# Charge and hydrophobic contact at a nanobody interface with a DUF4258 protein

A surface that places positive charges beside exposed hydrophobic side chains poses a difficult problem: a binder must cover the nonpolar groups without stranding the charges away from water or a partner. The site considered here belongs to a DUF4258 domain-containing protein from Nitrosotenuis, and the binder is a nanobody. Nothing was tested at the bench; all structures and effects on binding are computed.

Target, possibly a single domain of the protein: MGSSLGSTQPNRLRVIFTDHARSRAVDRGIDENEIVRIVNNPIEEIFDQKNSNFKCYGQAMDYYIKQTRYLMIVHSGKFNNSVKIITSMWIDPQGLQFYGFNKI

Starting nanobody: QVQLQESGGGLVQAGGSLRLSCAASERIFRLPAMGWFRQAPGREREFLAQIRRKDGKTYYAESVKDRTTISRDNAKNTVYLEMNNLNADDTGIYFCAASPVGDDTEVEEYAYWGQGTQVTVSS

Structure prediction before any mutation:
Amino acid sequence: MGSSLGSTQPNRLRVIFTDHARSRAVDRGIDENEIVRIVNNPIEEIFDQKNSNFKCYGQAMDYYIKQTRYLMIVHSGKFNNSVKIITSMWIDPQGLQFYGFNKI
Amino acid sequence: QVQLQESGGGLVQAGGSLRLSCAASERIFRLPAMGWFRQAPGREREFLAQIRRKDGKTYYAESVKDRTTISRDNAKNTVYLEMNNLNADDTGIYFCAASPVGDDTEVEEYAYWGQGTQVTVSS
């Protein structure tokens, strides 16, 4: 029995967007698919104790200016194989350093 | 080593005014945006005002925009918050904060925070 026990999508993280997170992505010209890709495999992730949430980043193409940029994502952390996106923003390397990232 | 220091809090009479100062290190003062937030007991931090470094544009929360002014003094690396016509709902801890992005006013975009200064409005 158990023909689906191995699942076709093992370990896939369910990424949940609030209306707020979607609205900010639209306003900032950020592709939600890039948010999903980065949160699944970020360059670096840190815990923000002040806000009790997580920050991570990766690289994505900004098609408006035709440049690869860093995209930082604020999220709830993993719970029950899911993650809620709180917001996302374009950021430069100096900005990442101010947030406390170290792999830049 | 890097600091934001608020000052000017304390006890204020209802109907009065406050003027808060936020002294920043040169490194923090050069960030794209600085802002003020406040936190009433049992509540989340509430955005009050932001000032952008490059063009001096200011942004205010709708609830306080008619009686609030944010400004900066580049010679002193200091940002100010002035608020008039205070009432009991203005009681709380007031925080200065700085954002390396300056793209929005959301609390999550601010990387540096002061320790806060208590403002108490008495009737």

Numbering is sequential along each chain and follows no antibody scheme. Initially, the binder's acidic CDR3 loop faces target Arg24 and Arg28, CDR1 and CDR3 share target Phe98, and the framework meets target Lys50 and Asn51. Each variant is made from, and compared with, the incumbent, the best design so far. All mutations are in the binder.

## CDR1, CDR3 and the aromatic patch

The predicted effect of p.Ile28Val + p.Glu109Asp is reduced target engagement. Binder Ile28 only grazes target Phe98, whereas Glu109 forms a salt bridge with target Arg28, rests against Met89 and makes a backbone hydrogen bond to Tyr99. Aspartate keeps the charge but may lack the reach. The variant has no reliable pose, so this remains an inference.

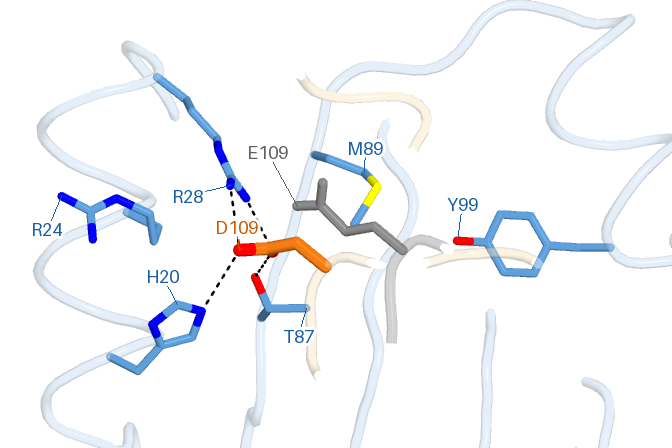
Close-up of p.Glu109Asp near target Arg28, Met89 and Tyr99, with the old side chain gray, the new one orange and target residues blue. Throughout, dashed lines are the polar contacts of just the one model drawn; the discussion ignores those that don't recur across predictions.

In the model, p.Leu31Pro + p.Ala111Tyr reduces binding. Binder Leu31 lies against target Phe98, and Ala111 against Phe98 and Tyr99. Proline constrains the backbone and tyrosine adds bulk, but without a dependable pose neither can be singled out.

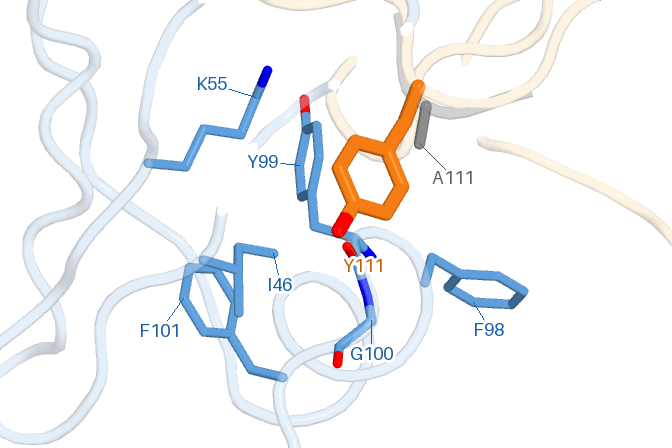
p.Ala111Tyr, laid onto the incumbent's pose, with target Lys55, Phe98 and Tyr99.

When p.Leu31Tyr + p.Tyr110Arg is introduced, predicted binding weakens. The first mutation enlarges a contact with target Phe98, and the second replaces a glancing contact with target Tyr99. Added positive charge may suit this basic site poorly, although the new contacts are unresolved.

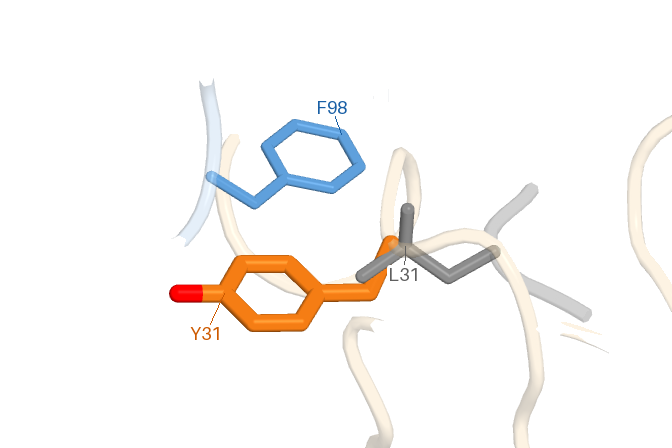
p.Leu31Tyr beside target Phe98.

With p.Arg52Ser + p.Glu109Asp, computed affinity is lowered, and the binder's placement is uncertain. Binder Arg52, in CDR2, has no persistent target contact to lose. Suspicion therefore falls again on shortening Glu109, though Arg52 could matter indirectly.

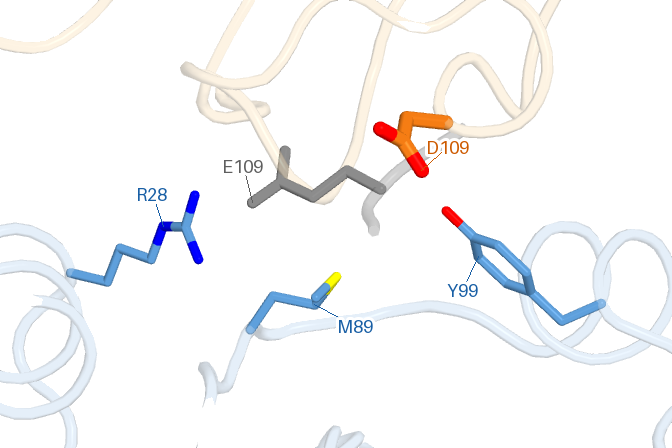
p.Glu109Asp with target Arg28, Met89 and Tyr99.

Altering the binder by p.Arg27Trp + p.Pro100Met loosens its predicted grip. Binder Arg27 and Pro100 both touch target Phe98, and Pro100 also meets Tyr99. Losing proline may make CDR3 less rigid, but no trustworthy pose is available to check this.

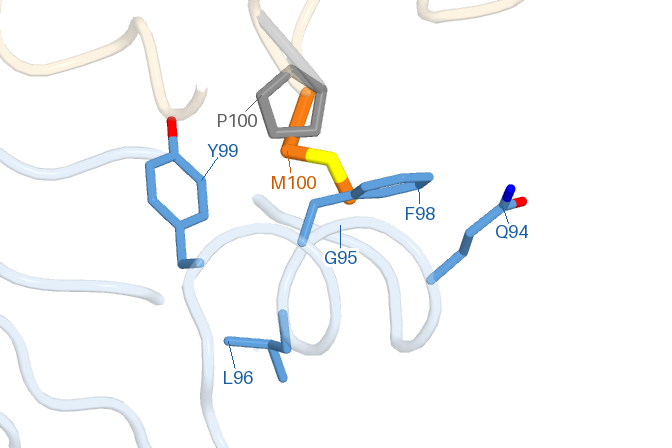
p.Pro100Met, superposed on the incumbent's pose, near target Gly95, Phe98 and Tyr99.

## CDR3 across the arginine pair and the strands

Target engagement is predicted to fall with p.Asp104Ser + p.Val107Ile. Binder Asp104 pairs with target Arg24 and Arg28, while Val107 just brushes target Asn51. Serine gives up the charge and offers little surface in exchange, a possible cost that the uncertain pose cannot confirm.

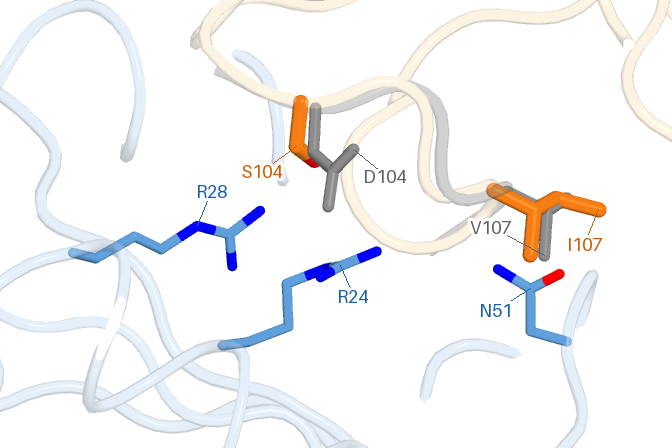
p.Asp104Ser + p.Val107Ile, laid onto the incumbent's pose, with target Arg24, Arg28 and Asn51.

The pair p.Arg27Val + p.Glu109Trp is expected to reduce binding. Valine shortens a side chain that reaches target Phe98, and tryptophan cannot reproduce the salt bridge from binder Glu109 to target Arg28. Either could contribute, as the complex is not reliably modelled.

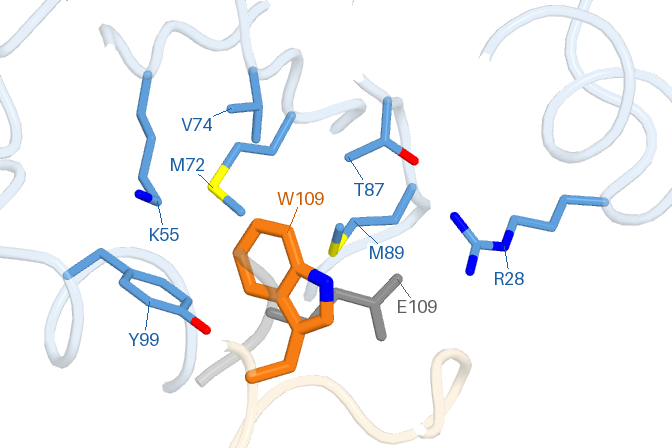
p.Glu109Trp among target Arg28, Met72, Met89 and Tyr99.

Introducing p.Arg27Phe + p.Val101Leu weakens modelled binding. Binder Val101 sits against target Met89 and Ile91, and Arg27 against target Phe98. Both replacements look chemically compatible with these nonpolar partners, yet no firm pose emerges, and the contacts do not explain the loss.

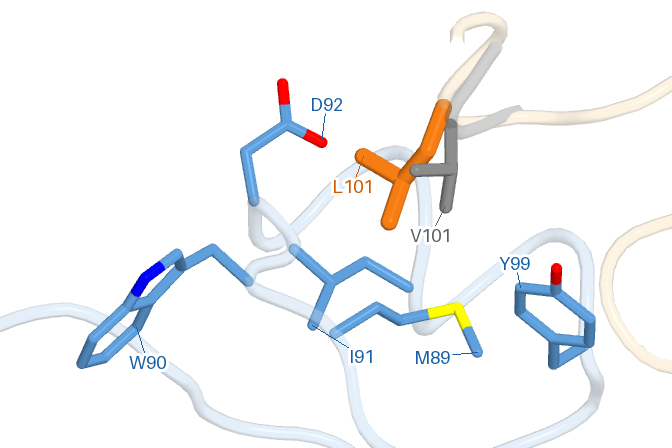
p.Val101Leu, superposed on the incumbent's pose, near target Met89, Trp90 and Ile91.

For p.Asp103Trp + p.Ala111Phe, predicted affinity is lower than the incumbent's. Binder Asp103 loses the charge that pairs with target Arg28, and a ring replaces the methyl group facing target Phe98 and Tyr99. Lost attraction and crowding are both plausible, with the new geometry undetermined.

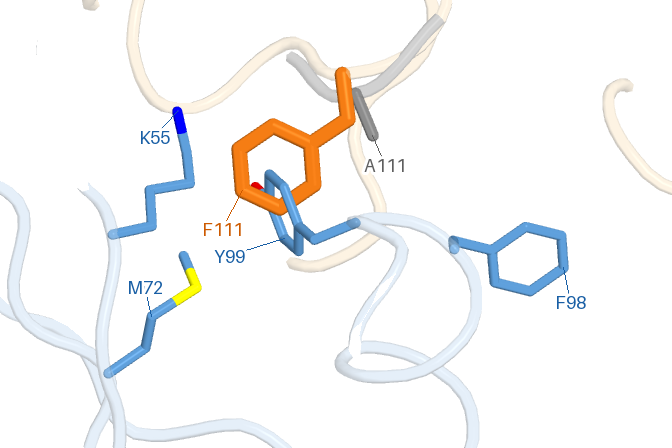
p.Ala111Phe, laid onto the incumbent's pose, with target Lys55, Met72, Phe98 and Tyr99.

After p.Asp103Gln + p.Tyr110Thr, the computed grip is looser and the pose doubtful. Glutamine can hydrogen bond but cannot form aspartate's salt bridge with target Arg28. Threonine removes a ring that scarcely reaches target Tyr99 but might support the loop.

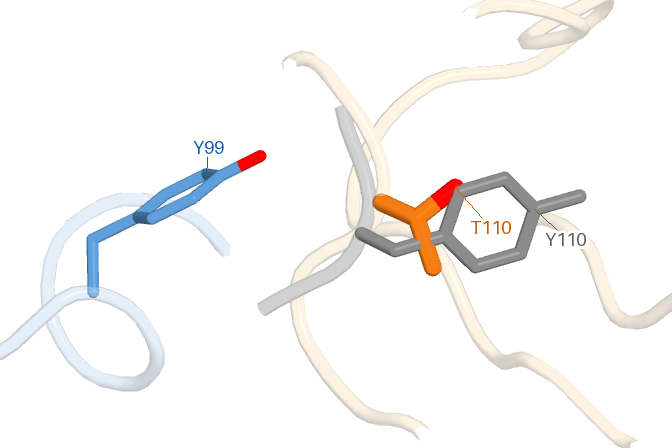
p.Tyr110Thr beside target Tyr99.

The modelled effect of p.Asp104Ser + p.Glu109Asp is diminished engagement, again without a credible pose. Both original acids pair with target Arg28, and binder Asp104 also reaches Arg24. Removing one and shortening the other may leave these arginines poorly matched.

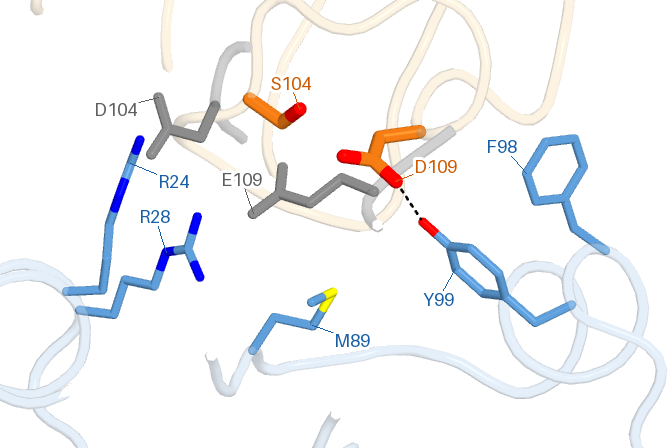
p.Glu109Asp and p.Asp104Ser with target Arg24, Arg28, Met89 and Tyr99.

## The middle and base of CDR3

The mutations p.Glu108Ile + p.Ala111Tyr are predicted to reduce binding. Binder Glu108 lies across target Val74 and Ile86, apparently suitable neighbors for isoleucine. However, tyrosine again adds bulk beside target Phe98 and Tyr99, and the unresolved pose leaves the cause open.

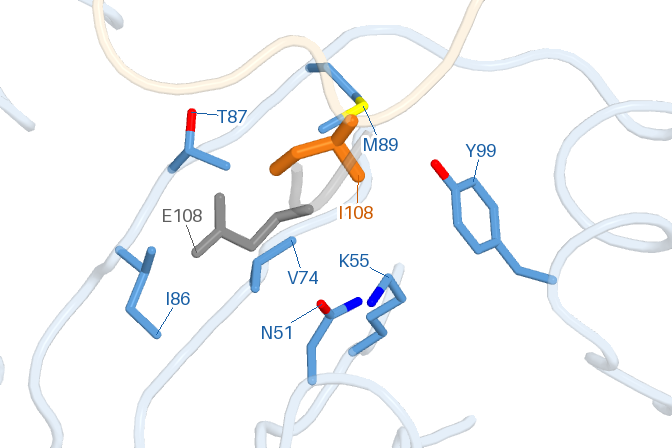
p.Glu108Ile near target Lys55, Val74, Ile86 and Thr87.

When p.Asp104Glu + p.Ala111Met is introduced, computed binding is weakened. Glutamate preserves the charge facing target Arg24 and Arg28 but extends it, while methionine lengthens the side chain facing target Phe98 and Tyr99. Either might fit poorly; no placement is secure enough to tell.

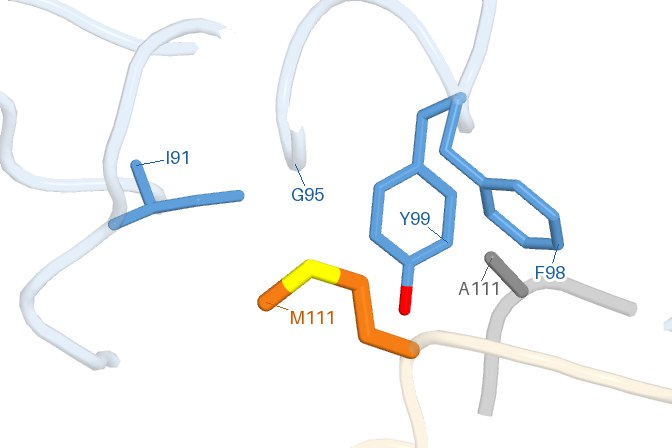
p.Ala111Met with target Ile91, Gly95, Phe98 and Tyr99.

With p.Asp104Tyr + p.Ala111Glu, predicted affinity is greatly raised, and this variant becomes the incumbent. The pose shifts. In place of aspartate's salt bridges, binder Tyr104 lies against target Arg28 and Met89 and hydrogen bonds to the Trp90 backbone. Binder Glu111 keeps contact with target Tyr99, adds a salt bridge to Lys50 and hydrogen bonds to Lys50, Asn51 and Tyr99, although it approaches the like-charged target Asp48.

Elsewhere, binder Asp103 trades target Arg28 for Arg69, and binder Glu108 leaves target Val74 and pairs with Arg24. A tyrosine can cover both arginine and methionine while still hydrogen bonding, which may suit this mixed surface, but the gain belongs to the pair of mutations.

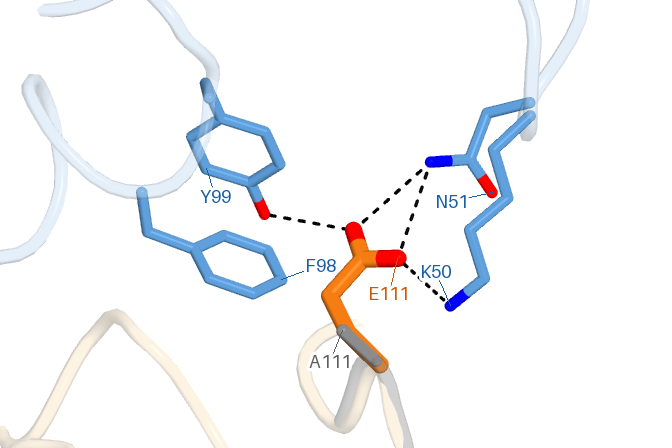
p.Ala111Glu, with the old binder laid onto the new pose, near target Lys50, Asn51, Phe98 and Tyr99.

Altering this incumbent by p.Glu106Asp + p.Tyr112Met tightens its predicted grip, and both mutations are carried forward. Binder Glu106 touches target Arg24 and forms a salt bridge only with Arg28, whereas Asp106 pairs with both, suggesting that the shorter acid is better positioned. Binder Met112 preserves the contact with target Phe98. The improvement comes even though binder Arg27 leaves that ring.

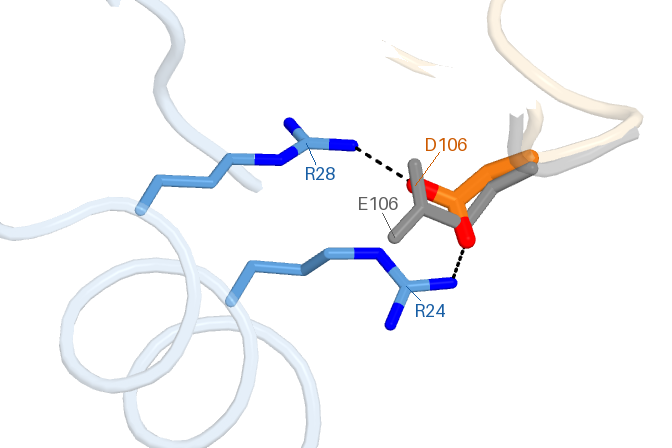
p.Glu106Asp with target Arg24 and Arg28.

## The interface rim and the CDR3 tip

The computed effect of p.Leu31Phe + p.Met112Phe is a large fall in engagement, so the incumbent stands. Binder Phe31 still touches target Phe98, but Phe112 has no lasting target contact, and a new hydrogen bond from binder Glu108 to target His20 does not compensate. Tyrosine at 112 did reach Phe98, so the difficulty may lie in accommodating the two new rings together.

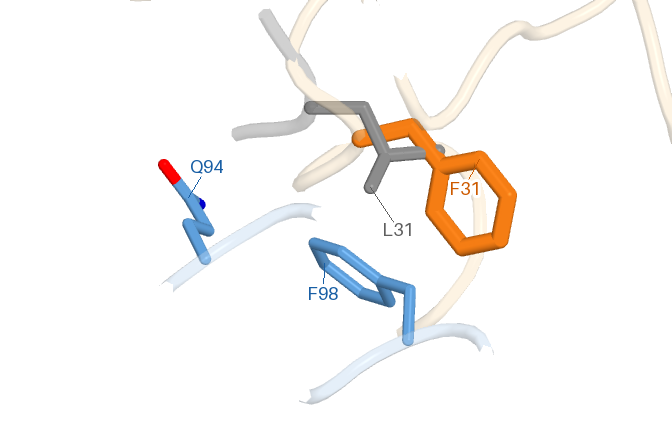
p.Leu31Phe near target Gln94 and Phe98.

In the model, p.Arg53Phe + p.Glu111Ala boosts binding, giving a new incumbent. Binder Phe53, in CDR2, gives up arginine's hydrogen bond to target Gln94 and makes no stable contact instead. Restored Ala111 sheds glutamate's polar interactions, including the unfavorable approach to target Asp48, while still meeting Phe98 and Tyr99.

The pose shifts again: binder Arg27 returns to target Phe98, and framework Arg45 regains Lys50 and Asn51, while binder Tyr104 leaves target Met89. Relief of repulsion may help, though neither mutation is isolated. Glu111 is evidently dispensable in this background.

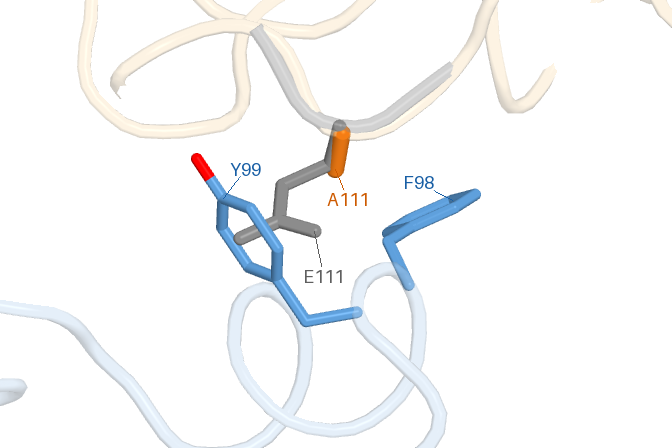
p.Glu111Ala, with the old binder laid onto the new pose, beside target Phe98 and Tyr99.

When p.Val101Met + p.Tyr104Gln is introduced, predicted binding is greatly weakened, and the variant is discarded. Binder Met101 keeps valine's contact with target Met89. Tyr104, however, now spans target Arg24, Asp27 and Arg28 and hydrogen bonds to Asp27, whereas Gln104 only hydrogen bonds to Arg28. Binder Asp103 also loses its salt bridge to that arginine. The missing ring is the likelier cause.

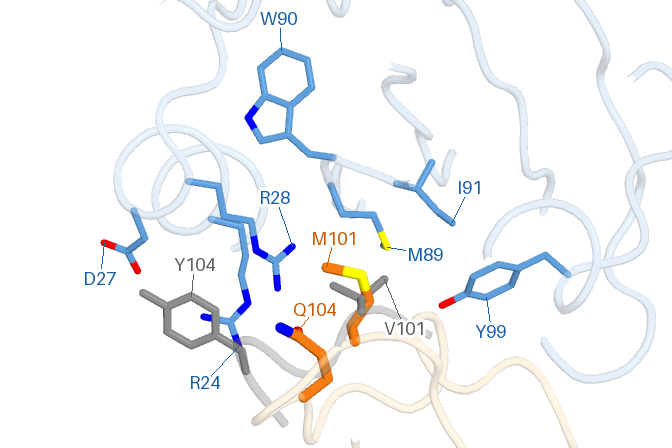
p.Val101Met + p.Tyr104Gln with target Arg24, Asp27, Arg28 and Met89.

With p.Asp103Lys + p.Tyr110Met, computed affinity is sharply lowered, and the incumbent is retained. Binder Lys103 loses the salt bridge to target Arg28 and finds no steady partner, while Met110, like tyrosine, only skims target Tyr99. Binder Tyr104 moves off target Arg24 and Asp27 toward Met89. Charge reversal probably dominates, consistent with the losses in both other variants that remove Asp103.

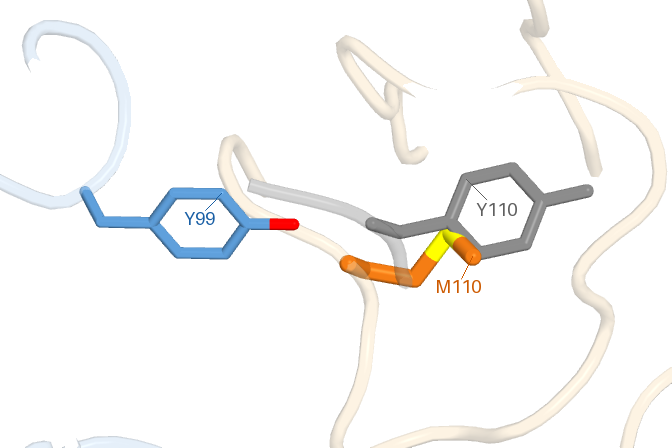
p.Tyr110Met beside target Tyr99.

## The complete interface

The best design carries p.Arg53Phe + p.Asp104Tyr + p.Glu106Asp + p.Tyr112Met. It is predicted to bind far better than the starting nanobody, and its interface is modelled with confidence.

Final nanobody: QVQLQESGGGLVQAGGSLRLSCAASERIFRLPAMGWFRQAPGREREFLAQIRFKDGKTYYAESVKDRTTISRDNAKNTVYLEMNNLNADDTGIYFCAASPVGDYTDVEEYAMWGQGTQVTVSS

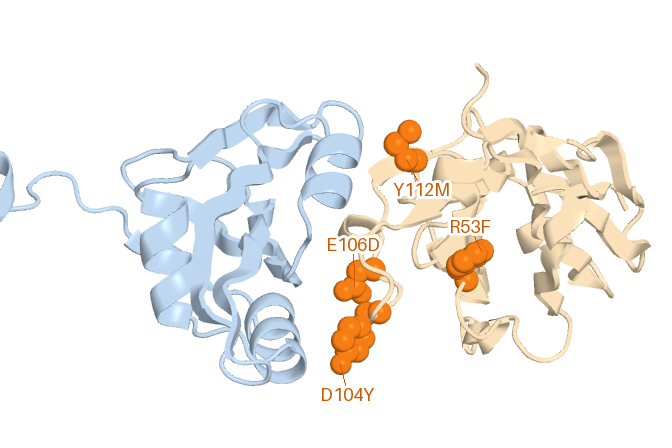
The whole final complex, with the target pale blue, the binder pale orange and side chains that differ from the start as orange spheres.

At the target's basic helix, the predictions favor acids arranged around an aromatic ring. Binder Asp103 and Glu109 pair with target Arg28, binder Asp106 engages target Arg24 and His20, and binder Tyr104 covers the arginines while hydrogen bonding to target Asp27. Length appears to matter, with aspartate favored at 106 and glutamate at 109.

Around target Phe98 and Tyr99, they favor binder Leu31, Pro100, a small Ala111 and a flexible Met112, with Arg27 alongside. Binder Val101 and Glu108 cover the target's strands at Met89, Val74 and Ile86, while framework Arg45 and Trp113 meet target Lys50.

The changes to avoid are loss of the acid at binder position 103, shortening or replacing Glu109, exchanging Tyr104 for a smaller polar residue, and placing bulky hydrophobic groups at 111 or phenylalanines at both 31 and 112. Because every variant combines two mutations, these preferences are inferred from patterns and are not established for any single position.